The target is a DUF3601 domain-containing protein from a Gammaproteobacteria bacterium.

Target sequence: MFNKRRNKPMTNRKLMSEYYKPDGGVAKIYQVVNNLDERDAYYSIVYKDKDGVRIGTEDFPYKSIHYVEDAAENWTLGIKQLLHS

Starting antibody Fv, numbered sequentially along each chain: VH: DVQLQESGPSLVKPSQTLSLTCSVTGDTRLVISLSWIRKFPGNRLEYMGYVYQSGSAYYNPSLKSRISITRDTSKNQYYLDLNSVTTEDTATYYCANKYGSYWGQGTLVTVSA VL: DIVLTQSPATLSVTPGNSVSLSCRASQSVGSYLHWYQQKSHESPRLLIKFANERESGIPSRFSGSGSGTDFTLSINSVETEDFGMYFCQQSYSSHYTFGGGTKLEIK

Computed backbone of the complex, before any changes:
Amino acid sequence: MFNKRRNKPMTNRKLMSEYYKPDGGVAKIYQVVNNLDERDAYYSIVYKDKDGVRIGTEDFPYKSIHYVEDAAENWTLGIKQLLHS
Amino acid sequence: DVQLQESGPSLVKPSQTLSLTCSVTGDTRLVISLSWIRKFPGNRLEYMGYVYQSGSAYYNPSLKSRISITRDTSKNQYYLDLNSVTTEDTATYYCANKYGSYWGQGTLVTVSA
Amino acid sequence: DIVLTQSPATLSVTPGNSVSLSCRASQSVGSYLHWYQQKSHESPRLLIKFANERESGIPSRFSGSGSGTDFTLSINSVETEDFGMYFCQQSYSSHYTFGGGTKLEIK
Repeated sequence: MFNKRRNKPMTNRKLMSEYYKPDGGVAKIYQVVNNLDERDAYYSIVYKDKDGVRIGTEDFPYKSIHYVEDAAENWTLGIKQLLHS
Repeated sequence: DVQLQESGPSLVKPSQTLSLTCSVTGDTRLVISLSWIRKFPGNRLEYMGYVYQSGSAYYNPSLKSRISITRDTSKNQYYLDLNSVTTEDTATYYCANKYGSYWGQGTLVTVSA
Repeated sequence: DIVLTQSPATLSVTPGNSVSLSCRASQSVGSYLHWYQQKSHESPRLLIKFANERESGIPSRFSGSGSGTDFTLSINSVETEDFGMYFCQQSYSSHYTFGGGTKLEIK
């Protein structure tokens, strides 16, 4: 009997930084490396609320780490809002 | 709350490296991008650069050949190194979060022969 | 570099009167313009962020306005503790710069 294996992308991600709101919400910045090739890498932010619930994810495939860290920091300050849904 | 405190020598000789430490206490998660700013005699402020939690840093172009801003997250400390100083580097040096909400008290560094 | 020009360089005012301080940018900085106060022997204190947002704990007599290249810090009914230096700072470019400052002094 075949076990049908789910197709998973071959990615690794490295936590680069974490930006916290005073209430404990967090924006975690990852470098995502497709197929272990750092030249094919991009940055992503995973947003979690104070209870650790993921409330959003945002990919930045053509942005520098500075741009992405600014975005995360702006979110913690209320300057940047997440798009709903 | 968060507290920032600069420490290091108050007197440095020309051509030496100025090295300062910013120590962060309190809720250290709230100060993760840190800046160095200096105030010259005559009340002119200069933004020297900042370092993100990732260790990536931005430097003022006028200082780029001589400056290094680094951090040690295990110690909640941030460092400024400014090489090849001259008397024109005499200033009060501040650390602050990148947003400017929290500042250290400042430390006067005099560069003199 | 984005140059911020503050005027006047010195502003003399009698306590109780209102004043406006100007900051002009050499190119548009959008709303990425911030105001600091620095009294003698103190660290800079953030007053207004993003052109018009008062920092927590800052008295309501301080307000900011403007966008693009022309910005104003207004102080309604100046109090004796308000005397000192005021600086604008832009964060539009990665190369953050300060204005030259306005000294607010007692008339």

All structures and binding effects described here are computed predictions, not experimental measurements.

## Candidate 1: heavy S33Y + Y99F

For heavy S33Y + Y99F, we'd expect weaker binding than for the starting sequence, which remains the working design. Heavy S33 in CDR-H1 hydrogen-bonds to target Y19 and E73, while heavy Y99 in CDR-H3 packs against target L77. The candidate has no reliable pose. Tyrosine may be too bulky for the serine's place, but the loss of the hydroxyl at heavy 99 could also contribute.

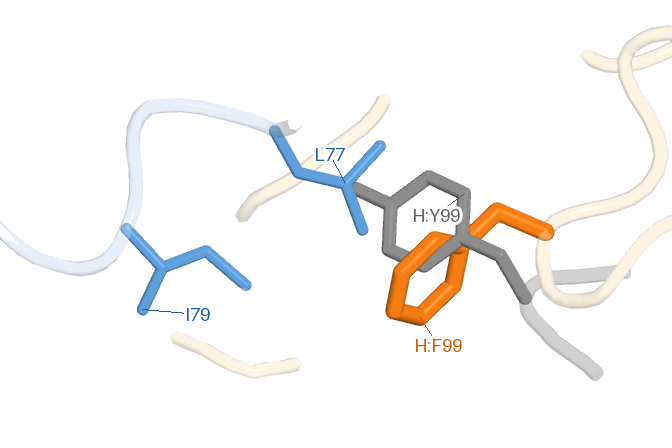
Heavy Y99F beside target L77 and I79, with the old side chain gray, the new one orange and target residues blue. Dashes in these pictures mark polar contacts in a single prediction; the text goes by what most predictions agree on, which may be fewer bonds.

## Candidate 2: heavy L30F + light F50Q

In a word, the prediction for heavy L30F + light F50Q is worse. Heavy L30 in CDR-H1 only grazes target Y20, K21 and P22, and light F50 in CDR-L2 rests on target I79. Polar glutamine is plausibly a poor partner for isoleucine, though with no dependable pose, neither substitution can be singled out.

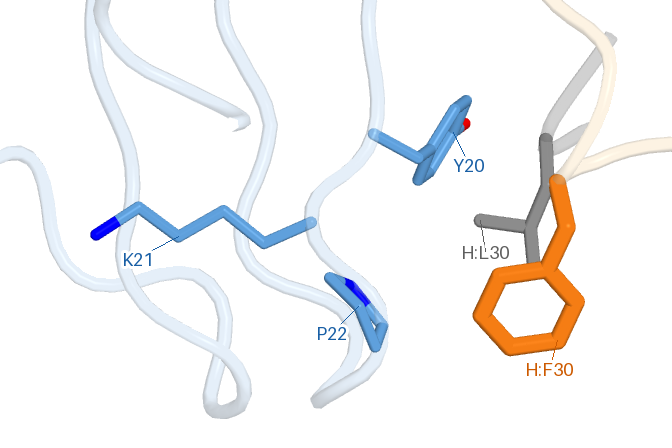
Heavy L30F with target Y20, K21 and P22.

## Candidate 3: heavy Y99I

With heavy Y99I in place, the antibody is predicted to bind more loosely. The tyrosine lies against L77 on a target helix, and the isoleucine variant cannot be placed with confidence. Hydrophobicity alone seems insufficient here: a short, branched side chain lacks the reach and flat face of the ring.

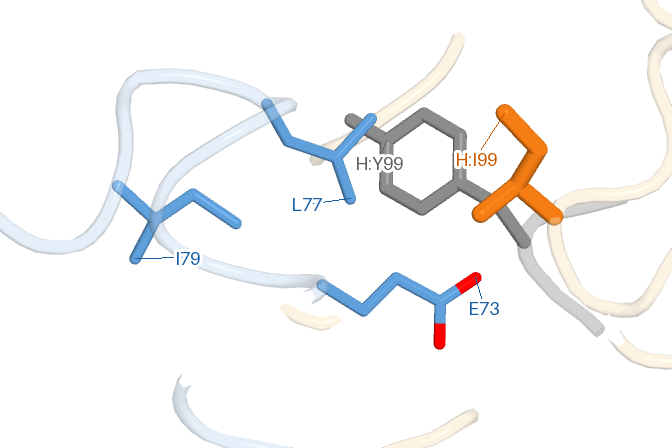
Heavy Y99I with target E73, L77 and I79.

## Candidate 4: heavy Y52H

For binding to the target, heavy Y52H is predicted to be harmful. Heavy Y52 in CDR-H2 spans the target's helical residues H66, E69 and D70 and hydrogen-bonds to D70. The variant's pose is uncertain, but histidine is shorter and probably cannot both cover this surface and reach the aspartate.

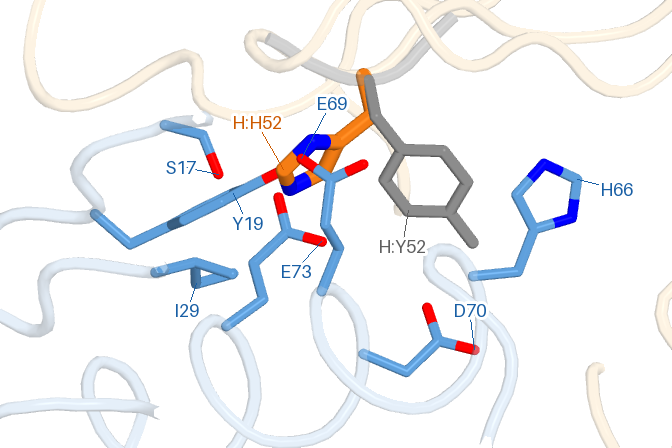
Heavy Y52H overlaid on the earlier pose, near target H66, E69, D70 and E73.

## Candidate 5: heavy S54K + Y99K

With heavy S54K + Y99K, the modelled interface binds worse. Heavy S54 in CDR-H2 hydrogen-bonds to target E69 through both backbone and side chain, and heavy Y99 covers target L77. Lysines might seem suited to this acidic helix, yet no convincing pose emerges. Added charge may not make up for losing a compact hydrogen-bonding group and an aromatic ring together.

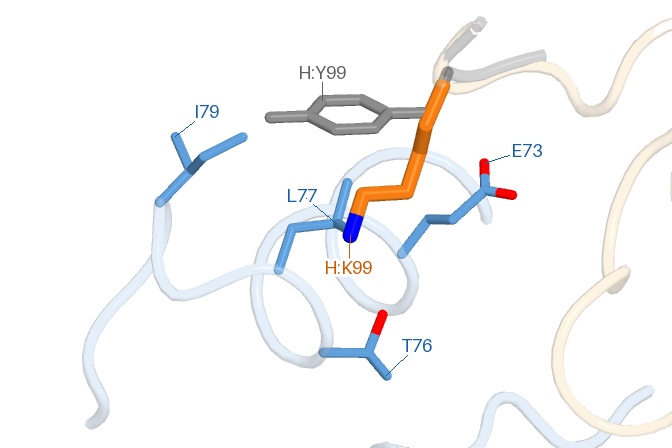
Heavy Y99K overlaid on the earlier pose, with target E73, T76, L77 and I79.

## Candidate 6: heavy R29K + S54F

Heavy R29K + S54F leaves predicted affinity diminished relative to the working design. Heavy R29 in CDR-H1 lies against target Y20, and lysine keeps its charge but lacks its flat guanidinium group. Phenylalanine at heavy 54 adds bulk and removes the hydroxyl that binds target E69. Either could be responsible, and the pose is too uncertain to say.

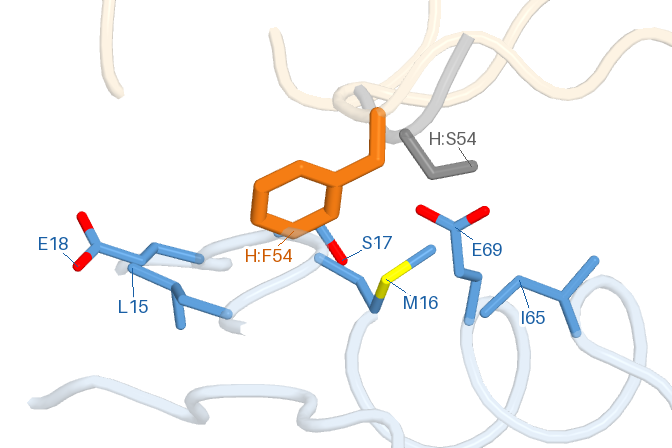
Heavy S54F overlaid on the earlier pose, near target M16, S17, E18, I65 and E69.

## Candidate 7: light F50I

We'd expect light F50I to bind more weakly than the working design. Light F50 meets I79 in a target loop, and with isoleucine there the complex has no trustworthy pose. Together with the glutamine in candidate 2, this suggests that the contact benefits from a broad nonpolar ring.

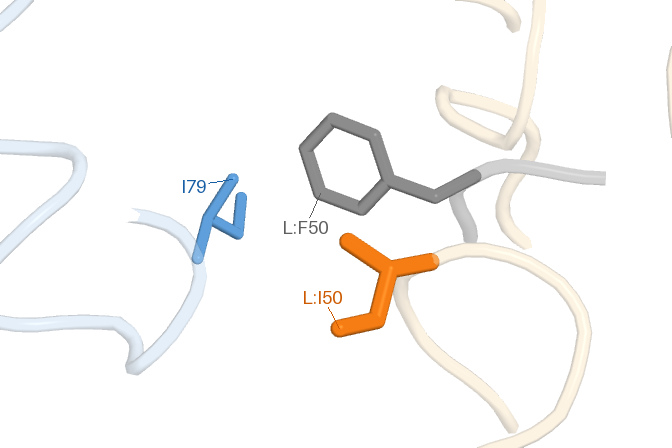
Light F50I beside target I79.

## Candidate 8: heavy Y52E + A57L

Summed up in a word, heavy Y52E + A57L is predicted to be worse. Glutamate replaces the ring that packs on target H66, E69 and D70, while leucine enlarges a CDR-H2 residue that just brushes target H66. The pose is unresolved. Repulsion from the target's carboxylates is a reasonable inference, although the leucine is not tested separately.

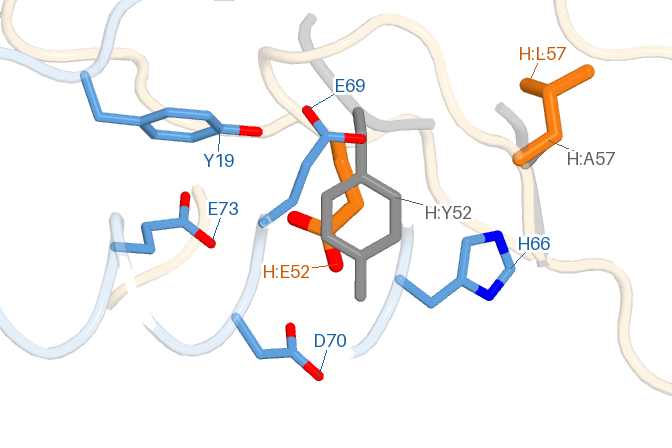
Heavy Y52E + A57L overlaid on the earlier pose, with target Y19, H66, E69, D70 and E73.

## Candidate 9: heavy K98R + Y99R

Carrying heavy K98R + Y99R, the antibody is expected to hold the target more loosely. Heavy K98 in CDR-H3 forms salt bridges with target D70 and E73, next to the tyrosine on target L77. The arginines yield no credible pose. As in candidate 5, extra positive charge apparently fails to compensate for the side chains it replaces.

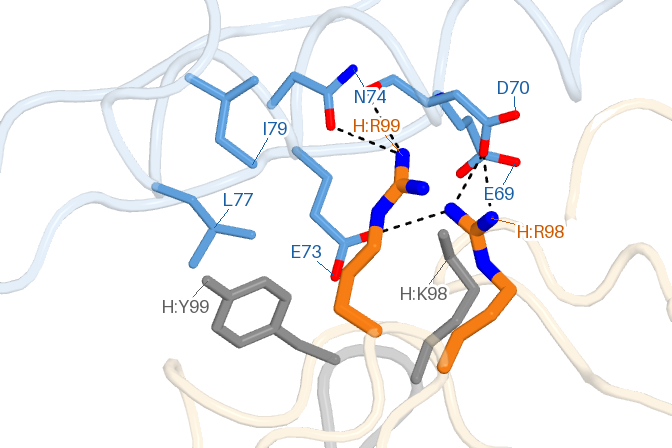
Heavy K98R + Y99R with target E69, D70, E73, N74, L77 and I79.

## Candidate 10: heavy I32H + A57S

For binding, heavy I32H + A57S is predicted to be highly beneficial, and it becomes the working design. Heavy I32 in CDR-H1 packs only on target Y19. Histidine keeps that contact, extends to target E73 and T76, and hydrogen-bonds to the backbone of target Y20. Heavy S57, like the alanine, hardly touches target H66.

Nearby, heavy L30 settles against target Y20, and the backbones of heavy S33 and Q53 gain hydrogen bonds to target E73 and E69, respectively. Heavy Q53 loses its packing on target S17. The contacts point to the histidine, a polar ring able to bridge the target's strand and helix, but no candidate separates it from the serine.

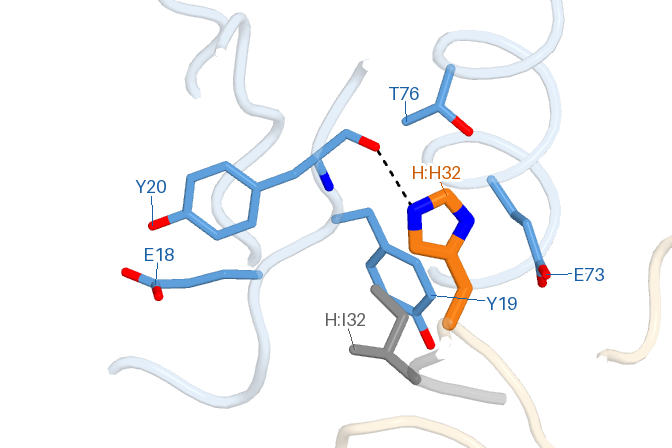
Heavy I32H with target E18, Y19, Y20, E73 and T76.

## Candidate 11: heavy K98R

With heavy K98R alone, the interface is computed to bind worse than the new working design's. Arginine preserves the salt bridges to target D70 and E73, but the backbone hydrogen bond from heavy S33 to target E73 disappears. The larger charged group may disturb the arrangement around a glutamate that several binder residues share.

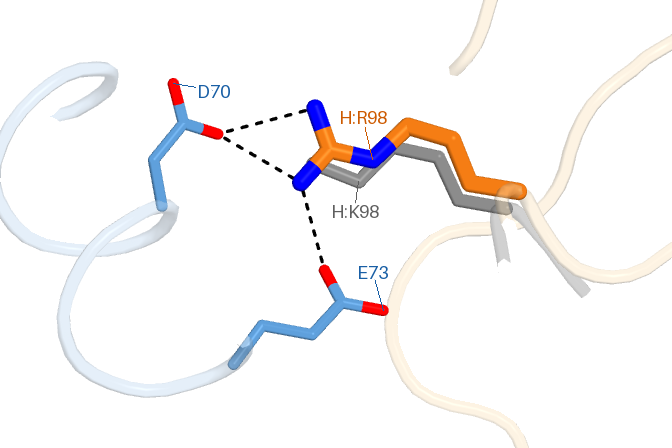
Heavy K98R with target D70 and E73.

## Candidate 12: heavy S33A + Y58F

Predicted affinity for heavy S33A + Y58F falls far below the working design's. Each substitution removes a hydroxyl, and no reliable pose remains. Heavy S33 binds target E73 through side chain and backbone, whereas heavy Y58 in CDR-H2 only skims target H66. The serine is therefore the likelier loss, though this pairing cannot prove it.

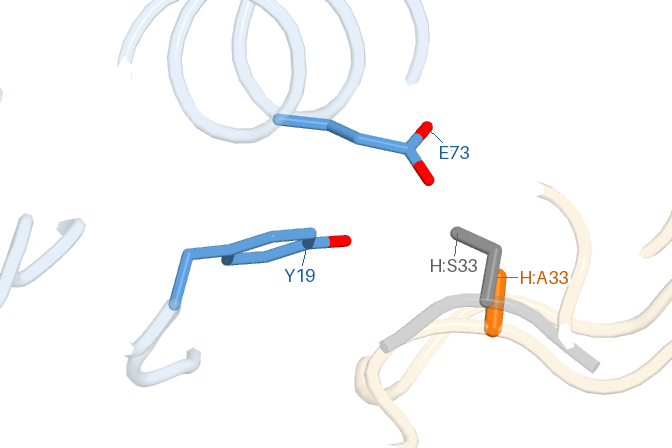
Heavy S33A with target Y19 and E73.

## Candidate 13: heavy S33Y + light F50Y

For heavy S33Y + light F50Y, we'd expect much weaker binding. The hydroxyl of heavy S33, which binds target E73, moves to the end of a large ring, and the light F50 ring on target I79 gains a polar tip. The candidate cannot be positioned with confidence. Both alanine and tyrosine at heavy 33 accompany losses, suggesting a need for something small and polar, although neither is tested alone.

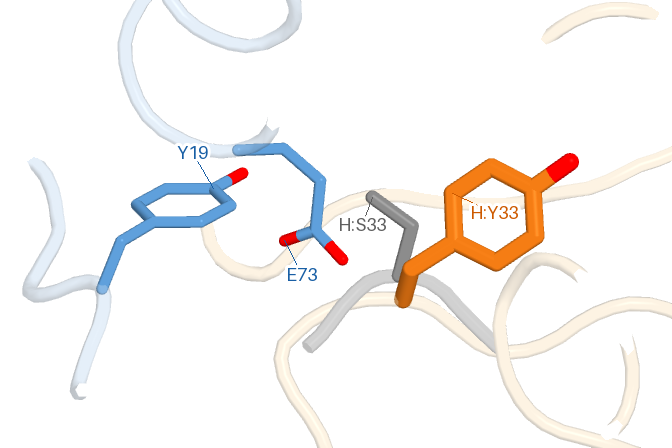
Heavy S33Y with target Y19 and E73.

## Candidate 14: heavy Q53P + Y99F

The one-word forecast for heavy Q53P + Y99F is worse. Heavy Q53 in CDR-H2 packs on target Y19 and makes backbone hydrogen bonds to target Y19 and E69. Proline retains the packing but loses those bonds, consistent with its rigid ring and missing backbone NH. Heavy F99 still packs on target L77, so the visible damage is at the proline, though the missing tyrosine hydroxyl may also matter.

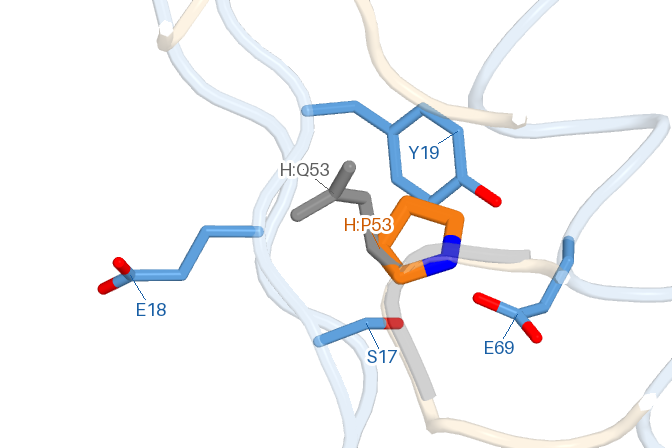
Heavy Q53P with target S17, E18, Y19 and E69.

## Candidate 15: heavy V31Q + light Y32H

With heavy V31Q + light Y32H, the antibody is predicted to bind more tightly, and both substitutions enter the working design. Neither position, in CDR-H1 and CDR-L1 respectively, touches the target steadily before or after. Elsewhere, new packing joins heavy H32 to target Y20, heavy Q53 to target S17, and heavy Y99 to target I79. Heavy H32 leaves target E73 and T76, and heavy K98 loses its salt bridge to target E73. An indirect adjustment of the loops is possible, but these mixed changes do not clearly explain the gain.

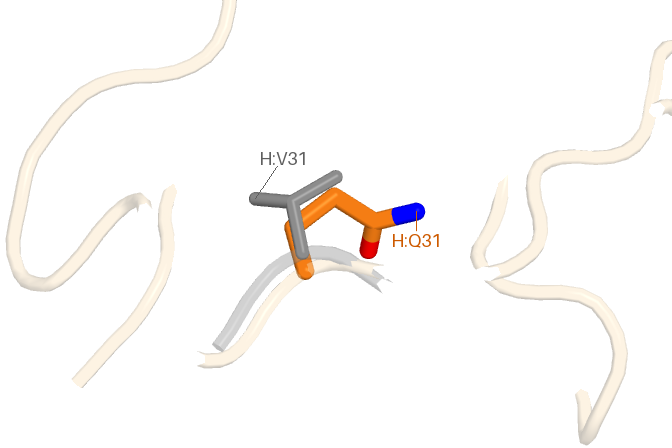
Heavy V31Q, with no target residue close enough to be drawn.

## Candidate 16: heavy Q53N

For binding to the target, heavy Q53N is predicted to be beneficial, and it is carried forward. The glutamine packs on target S17 and Y19, with a backbone hydrogen bond to Y19. Asparagine gives up S17, keeps the Y19 contacts, and hydrogen-bonds to the backbone of target E18, while its own backbone binds target E69. Heavy H32 regains target E73, and heavy K98 packs on target D70 and E73, though heavy Y99 loses contact with E73. The shorter amide seems to fit better between strand and helix.

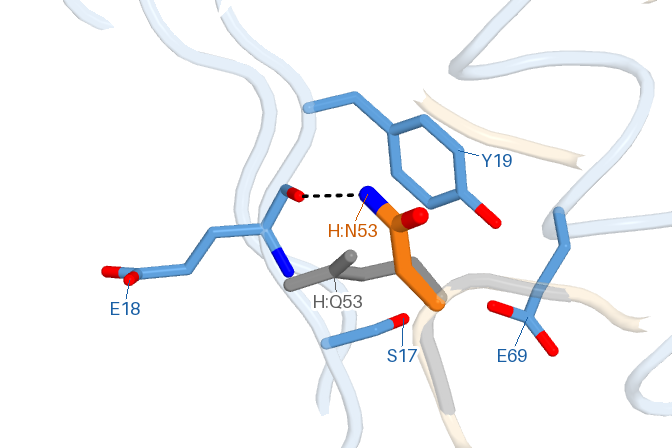
Heavy Q53N with target S17, E18, Y19 and E69.

## What the target asks of a binder

The best design overall is candidate 16, carrying heavy V31Q + I32H + Q53N + A57S and light Y32H. Its interface is modelled with confidence, and its predicted binding is far better than the start's.

Final sequence: VH: DVQLQESGPSLVKPSQTLSLTCSVTGDTRLQHSLSWIRKFPGNRLEYMGYVYNSGSSYYNPSLKSRISITRDTSKNQYYLDLNSVTTEDTATYYCANKYGSYWGQGTLVTVSA VL: DIVLTQSPATLSVTPGNSVSLSCRASQSVGSHLHWYQQKSHESPRLLIKFANERESGIPSRFSGSGSGTDFTLSINSVETEDFGMYFCQQSYSSHYTFGGGTKLEIK

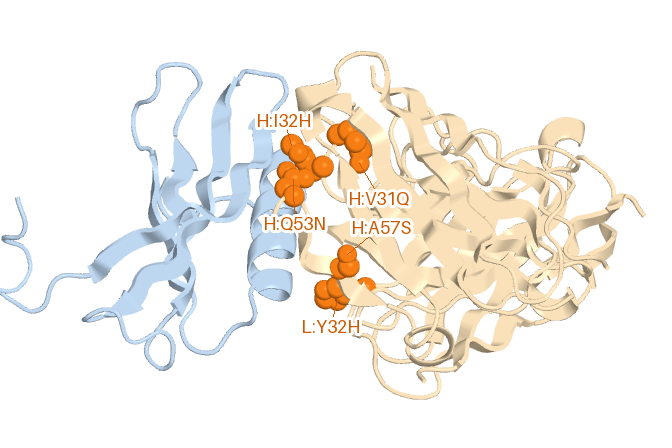
The final complex, with the target pale blue, the binder pale orange and side chains that differ from the start as orange spheres.

Along the target's strand and adjoining loop, the predictions favor polar groups that reach its backbone: heavy N53 to E18, heavy H32 to Y20, and heavy R29 to K21 and P22. Packing supports these bonds, with heavy H32 against target Y19 and Y20, and heavy L30 against target Y20 and P22.

On the acidic helix, they favor closely fitted partners: small hydroxyls at heavy S33 and S54 for target E73 and E69, heavy S56 for target H66, and tyrosine at heavy 52 and lysine at heavy 98 for target D70. The target's nonpolar L77 and I79 appear to want aromatic rings, supplied by heavy Y99 and light F50, with the tyrosine also hydrogen-bonding to target N74.

Single substitutions argue against isoleucine at heavy 99 or light 50, histidine at heavy 52, and arginine at heavy 98. Less directly, paired substitutions disfavor replacing the serines at heavy 33 and 54, an acid at heavy 52, proline at heavy 53, and a positive charge at heavy 99. Overall, the predictions favor keeping the aromatic contacts and fitting hydrogen-bonding groups between strand and helix over adding bulk or charge.